Designing a minibinder against an Imm-5-like domain-containing protein

The starting design is a 75-residue minibinder that lays its second and third helices, and the loop after them, against an Imm-5-like domain-containing protein from Bacilli.

Target sequence: MKQVYSWNEHELKTKRQLPTKPKIKLVDDQQLRAQLELTLEELPHALLAEWALEQSLVYLRYLDPPLQKDKRIAQSINVLKQRVKEACSAHELRQAGFMANELAQESSSLLSKYAARVFAQAIASGHMRGHALVSADYGIKVINELFPNDLLQVRQQREAQLALARHYLTRKK

Starting binder: GLDEYVKELGIDLENFKDFKVELSEYVYEESGIKLPNFKNEELLEKYFKKVIAFYAEEEEDIKKYWKPILRIVNQ

Modelled complex:
């Protein structure tokens, strides 16, 4: 029996008014965020999830040291890779997202919590597209924690996110 | 209406819409039953707490408002 692949059909059929507002409080560059959002909307869901995962990896070094080597990181990545290949269900990927988010719940510092949320949201993007941009926003939250009120650091990070997304567009089939 | 009640709880309306969709999908995946037809309150609370952890910036919002939010989504 074929596995039912349910990329969130509601999101696929529903157009949101762009640009959206961040779902979390940020010190941010609104224009770069808007450009990123538009670029991400052009990606097929599988490539969007791959982008989200790749951009999330740069933040893992900010996890509390015990969490940096936690088995759930590799386990969650494996499930997302299976999801991208349509080798697991959206439900299985959702469970991996819940597992990844446990790292945020177990974090002892805000920096580690936000880094873990970047990762968990990236994993969750495999079942619901909207999590990819939230992942990127938590990346800016990490920057805000490292460099309070530093718009140059924010712009540099948003530009890195955008450059990677544009690179993924060149892979679009 | 419902949108006004969600705003009174301090919950971003767009975030709440995504949460409702994700919760409904998760409940269906676990049970085969779509909201609002799912009536097992104890189990719904467990599903709710798992999903809301992705949508609340601070855990205090989850702890403070989970019952009112749960009542809204179960209608």
């Amino acid at each position: 029996m074929k596995q039912v692949y349910s990329w969130n059909e509601h999101e696929l059929k529903t157009k949101r008014q762009l640009p959206t507002k961040p779902k979390i409080k940020l010190v941010d560059d609104q224009q770069l965020r808007a450009q990123l959002e538009l670029t991400l909307e052009e990606l097929p869901h599988a490539l969007l999830a791959e982008w989200a995962l790749e951009q999330s990896l740069v933040y893992l070094r900010y996890l509390d040291p015990p969490l940096q080597k936690d088995k759930r990181i590799a386990q969650s990545i494996n499930v997302l890779k299976q999801r991208v290949k349509e080798a697991c269900s959206a439900h299985e990927l959702r469970q991996a997202g819940f597992m990844a988010n446990e790292l945020a719940q177990e974090s002892s510092s805000l920096l580690s919590k936000y880094a873990a949320r970047v990762f968990a949201q990236a994993i969750a993007s495999g079942h619901m597209r909207g999590h990819a941009l939230v992942s990127a926003d938590y990346g800016i939250k990490v920057i805000n924690e490292l460099f309070p009120n530093d718009l140059l650091q924010v712009r540099q990070q948003r530009e890195a996110q955008l450059a990677l997304a544009r690179h993924y567009l060149t892979r679009k089939k | 209406g419902l949108d006004e009640y969600v705003k009174e709880l301090g919950i971003d309306l767009e975030n709440f819409k995504d949460f409702k969709v994700e919760l409904s999908e998760y409940v269906y995946e676990e049970s085969g039953i779509k909201l609002p037809n799912f009536k097992n309150e104890e189990l719904l609370e467990k599903y709710f707490k798992k999903v809301i952890a992705f949508y609340a910036e601070e855990e205090e919002d989850i702890k403070k408002y989970w019952k009112p939010i749960l009542r809204i989504v179960n209608q």

On the binder's second helix, Asp18, Glu22, Glu25 and Glu29 form salt bridges with the target, while Tyr26 lies against its His91, Arg94 and Phe98. The third helix contributes Phe54 and Tyr55, and Glu57 follows in the loop. All structures and outcomes here are model predictions, untested by experiment. Each mutant is made from, and compared with, the best design so far, called the reference.

The first mutant has valine in place of Glu22, and the reference is predicted to remain much the better binder. The glutamate pairs with the target's Arg94, hydrogen-bonds to His131 and rests against His127 and Met128. Valine is short and uncharged, so it can supply neither polar interaction, which may be why no reliable pose emerges.

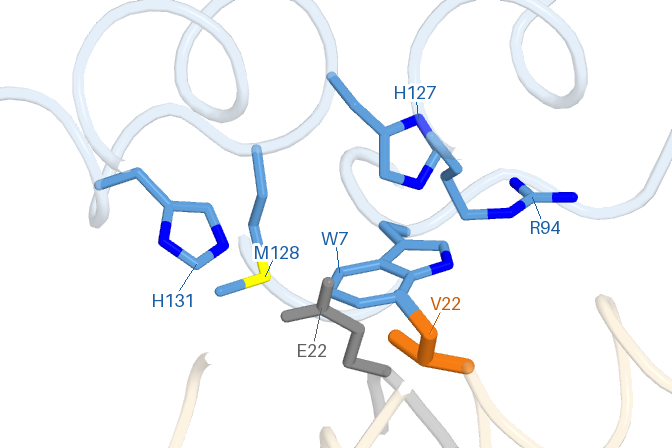
Valine in place of Glu22 near the target's Arg94, His127, Met128 and His131, with the old side chain gray, the new one orange and target residues blue. Here and below, any dashes link polar atoms that lie close in one sampled model; some don't hold up in repeat predictions, and the text doesn't count them.

Arginine in place of Glu22, with aspartate in place of Glu59, has a strongly unfavorable predicted effect on binding. The mutant finds no convincing placement. Glu59, on the fourth helix, has no lasting target contact, so suspicion falls on the arginine, which would set a positive charge beside the target's Arg94.

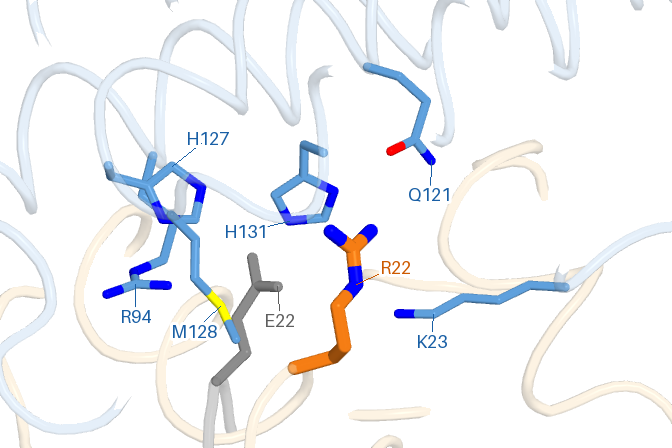
Arginine in place of Glu22, superimposed on the earlier pose, with the target's Arg94, His127, Met128 and His131.

With methionine in place of Asp18 and lysine in place of Glu22, the modelled interaction is heavily disfavored, and the pose is again uncertain. Asp18 gives up salt bridges to the target's Arg16 and Lys23, and Glu22 its bridge to Arg94. Either loss of negative charge could contribute.

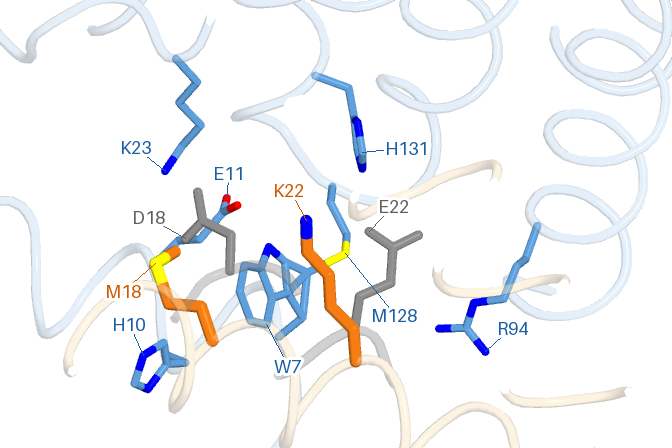
Methionine and lysine in place of Asp18 and Glu22, with the target's Lys23, Arg94, Met128 and His131.

Given methionine in place of Glu25, the binder is expected to bind better. The glutamate's salt bridge to the target's Arg94 gives way to a glancing contact. The binder's Val21 also leaves Met128, and its Asp18 comes near the like-charged Glu11, so the contacts do not explain the gain. Perhaps the bridge is dispensable because Glu22 and Glu29 already serve Arg94. This mutant becomes the reference.

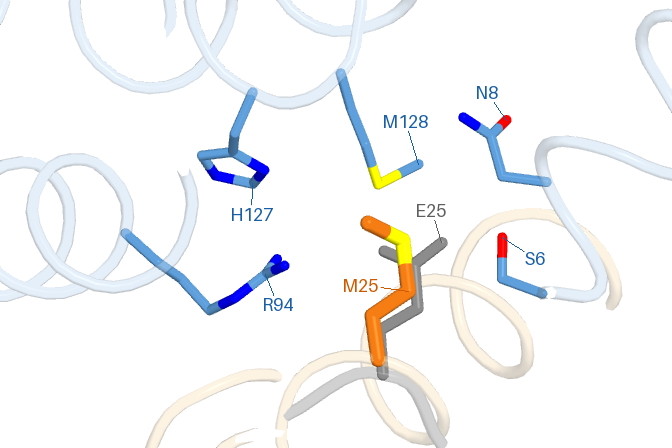
Methionine in place of Glu25, with the target's Arg94, His127 and Met128.

If tyrosine goes in place of Glu57, the reference is predicted to stay far ahead. This loop glutamate pairs with the target's Lys141, lies against Ile24 and hydrogen-bonds to the backbone of Lys25, while its own backbone bonds to Arg117. Tyrosine only grazes Lys23 and Arg117. The pose shifts and the binder's Glu22 loses its bridge to Arg94, suggesting that the loop helps position the whole binder.

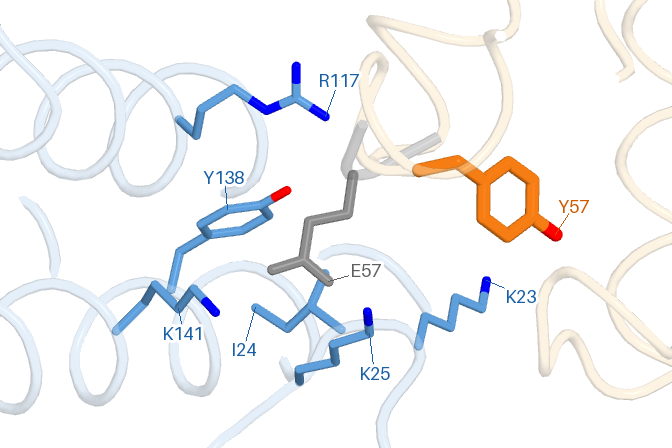
Tyrosine in place of Glu57, with the target's Ile24, Lys25, Arg117 and Lys141.

For isoleucine in place of Glu22 and phenylalanine in place of Tyr28, the computed effect on binding is very unfavorable. No dependable pose is found. Tyr28, also on the second helix, has no stable target contact in the reference. The likelier cause is the isoleucine, which, like valine, cannot pair with the target's Arg94 or hydrogen-bond to its histidines.

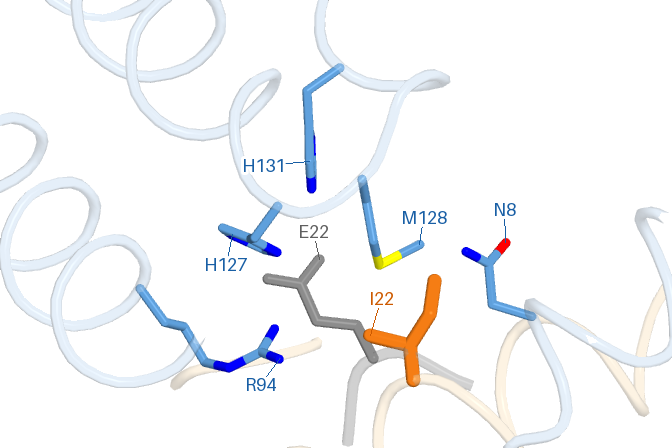
Isoleucine in place of Glu22, superimposed on the earlier pose, with the target's Arg94, His127, Met128 and His131.

With aspartate in place of Tyr28, the predicted interaction is strongly disfavored. Neither side chain touches the target consistently, yet the binder's Glu22 loses its packing on His127, and Tyr26 its packing on His91. The effect may be indirect, since aspartate suits helices poorly and adds charge to an already acidic stretch.

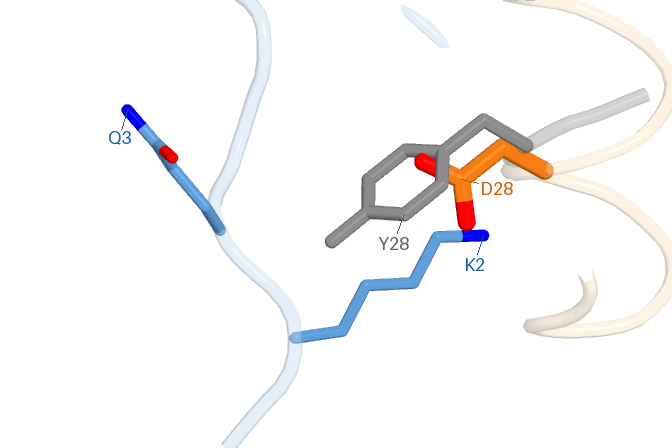
Aspartate in place of Tyr28, with the target's Lys2 and Gln3.

A binder given threonine in place of Glu29 and arginine in place of Lys50 is expected to bind much worse. Threonine still rests on the target's His91, but lacks the glutamate's hydrogen bond to it and salt bridge to Arg94. The binder's Tyr26 also loses contact with His91. On the third helix, arginine lies against Phe98 just as lysine does, so the threonine seems the more probable cause.

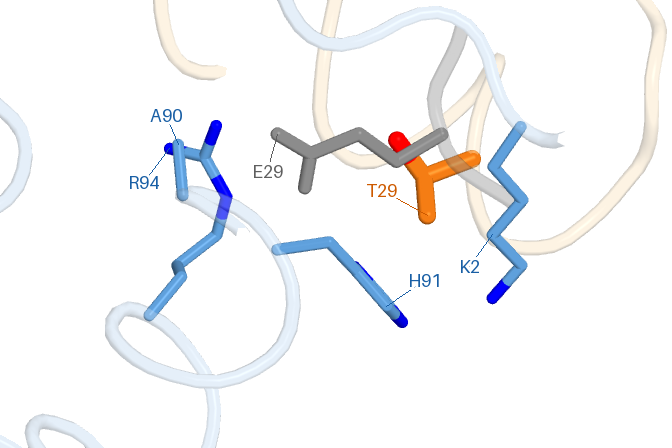
Threonine in place of Glu29, with the target's His91 and Arg94.

If tyrosine in place of Val51 and leucine in place of Glu57 go in together, the reference should, by prediction, remain far superior. The mutant has no well-defined pose. Leucine cannot pair with the target's Lys141, and tyrosine adds bulk where valine just brushes Phe98. Their separate effects are unknown.

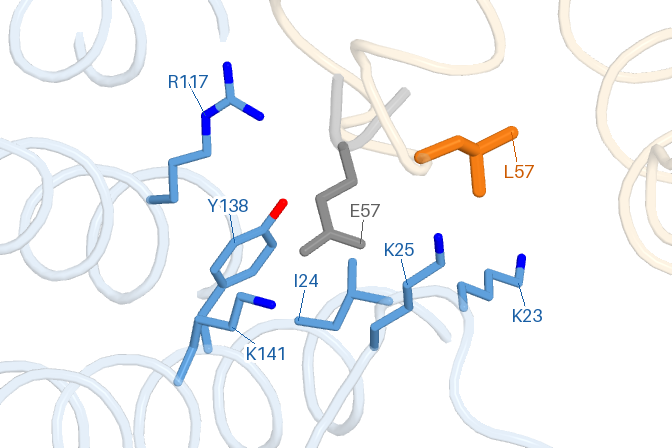
Leucine in place of Glu57, with the target's Ile24, Lys25, Arg117 and Lys141.

Lysine in place of Glu57 is computed to be highly unfavorable for binding, and leaves the pose unresolved. It brings a positive charge toward the target's Lys141 and Arg117. Since uncharged tyrosine also fares badly here, the site probably needs the carboxylate itself, beyond mere freedom from repulsion.

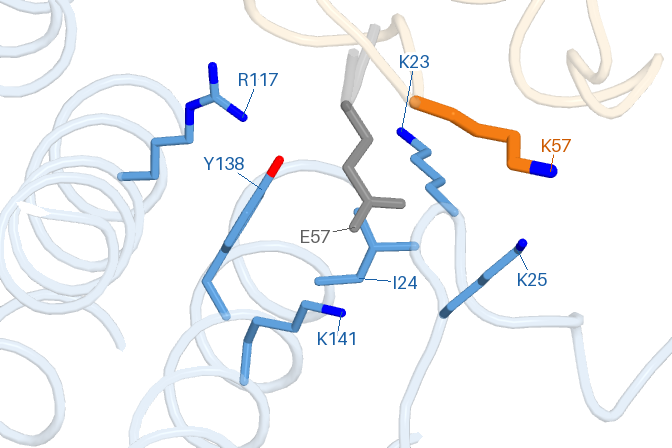
Lysine in place of Glu57, with the target's Lys25, Arg117 and Lys141.

With methionine in place of Lys34 and isoleucine in place of Phe54, the modelled interaction is greatly disfavored, and no trustworthy pose appears. Lys34 lies in a loop without lasting target contact. Phe54 occupies a pocket formed by the target's Gly97, Phe98, Asn101, Ala120, Gln121, Ala124 and His131, which a smaller, branched side chain would presumably underfill.

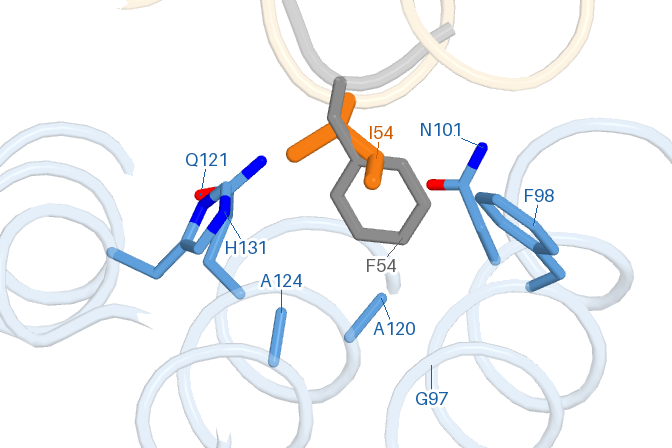
Isoleucine in place of Phe54, with the target's Gly97, Phe98, Asn101, Ala120, Gln121, Ala124 and His131.

Given glutamine in place of Val21 and threonine in place of Glu29, the binder is predicted to bind far less well. Valine rests on the target's Trp7, whereas glutamine only skims Trp7 and Glu11. Threonine again loses the polar links to His91 and Arg94. Its presence in two poor mutants points to a role for Glu29, although neither isolates it.

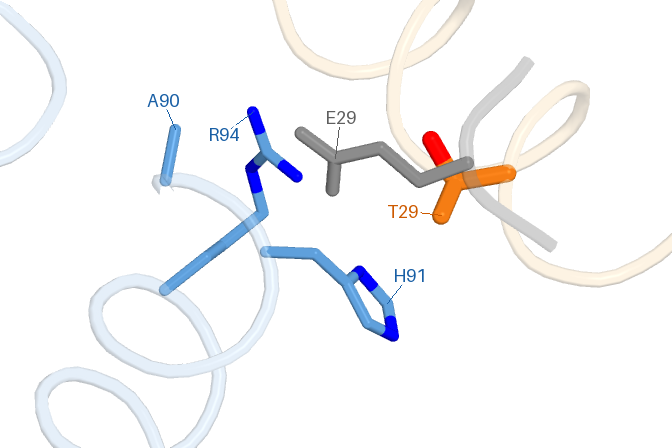
Threonine in place of Glu29, with the target's Ala90, His91 and Arg94.

If isoleucine goes in place of Phe54 with no other edit, the reference is expected to bind far better than the mutant. Isoleucine keeps the backbone hydrogen bond to the target's Gln121, but of the pocket walls it packs only against Phe98. New backbone hydrogen bonds from the binder's Ala53 to Asn101 and Arg117 do not compensate. Hydrophobicity alone seems insufficient without the ring's size and shape.

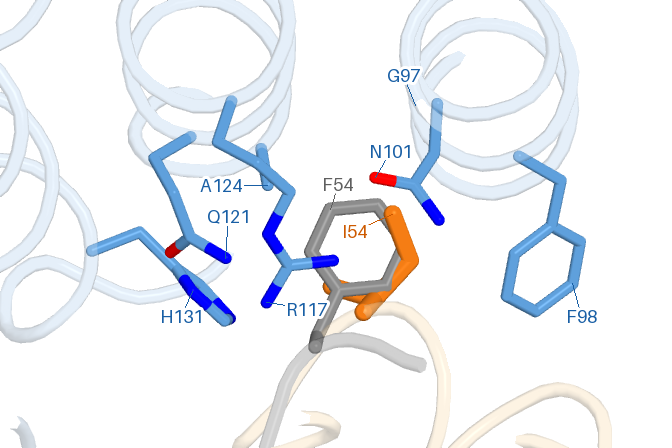
Isoleucine in place of Phe54, with the target's Phe98, Asn101, Arg117 and Gln121.

Glutamate in place of both Asp18 and Lys34 has a favorable predicted effect on binding. Glu18 keeps the salt bridge to the target's Lys23, and the close approach to Glu11 disappears, plausibly easing repulsion. Position 34 makes no persistent contact before or after, but reversing its charge might suit the many basic residues on this face. Neither edit can be credited alone, and both pass into the new reference.

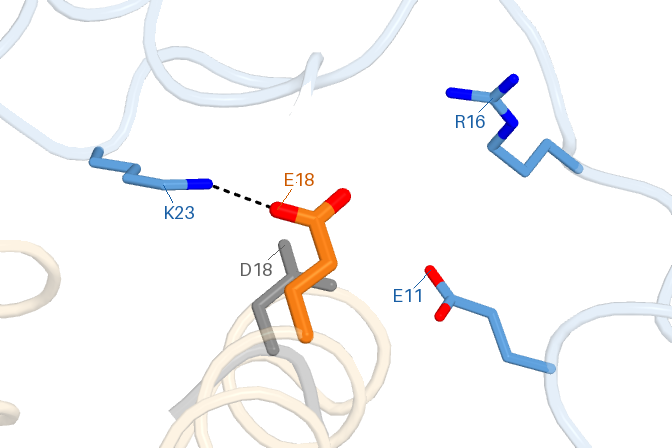
Glutamate in place of Asp18, with the target's Glu11, Arg16 and Lys23.

With leucine in place of Val51, the computed interaction is strongly disfavored. Both side chains lie against the target's Phe98. Elsewhere, the binder's Met25 gains contact with Met128, but Glu22 loses His127 and Glu57 loses Ile24. The larger side chain may nudge the binder out of register.

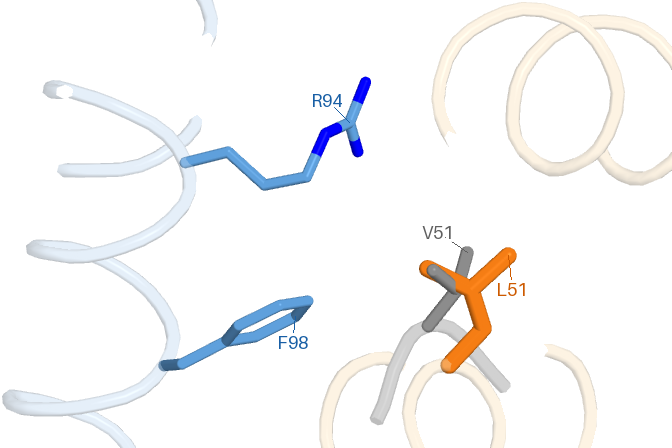
Leucine in place of Val51, with the target's Arg94 and Phe98.

A binder given asparagine in place of Glu14 and leucine in place of Tyr47 is expected to bind much more weakly. Neither position, on the second and third helices respectively, holds a steady target contact before or after. Nevertheless, the binder's Glu22 loses its bonds to Arg94 and His127, and Glu30 its hydrogen bond to His91. A change in the binder's own packing is possible, but the contacts do not reveal the cause.

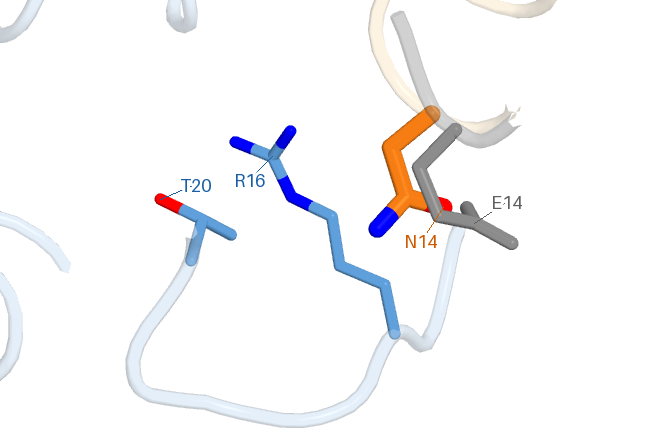
Asparagine in place of Glu14, with the target's Arg16 and Thr20.

The best design overall therefore carries Glu18, Met25 and Glu34. It is predicted to bind far better than the starting design, with a confidently modelled interface in which Met25 and Tyr28 both rest on the target's Tyr5.

Final binder: GLDEYVKELGIDLENFKEFKVELSMYVYEESGIELPNFKNEELLEKYFKKVIAFYAEEEEDIKKYWKPILRIVNQ

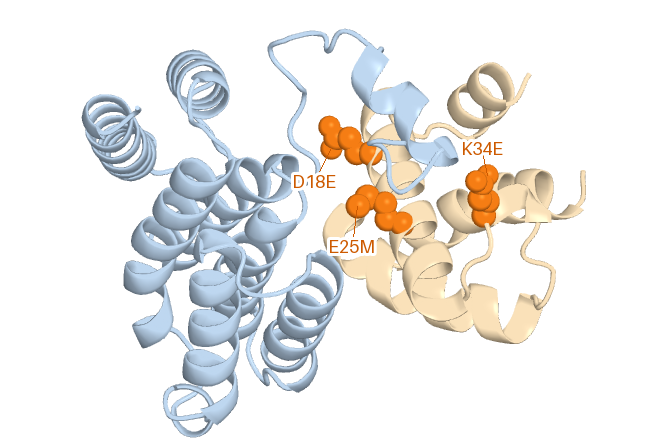
The final complex, with the target pale blue, the binder pale orange and the side chains that differ from the start as orange spheres.

For this target, the predictions favor an aromatic ring flanked by acidic anchors. The binder's Phe54 fills the pocket between the target's Phe98 and Ala124, Glu22 engages Arg94, His127 and His131, and Glu57 pairs with Lys141. Glu29 probably helps at His91 and Arg94, supported by Tyr26 and Glu30, although those two are never varied. Methionine is preferred to glutamate at position 25, and glutamate at 18, facing Lys23, is favored in combination with glutamate at 34. The models argue against hydrophobic or basic replacements at 22 and 57, isoleucine at 54, extra bulk at 51 and aspartate at 28. They also advise caution at positions that scarcely touch the target, since edits there can disturb the anchors.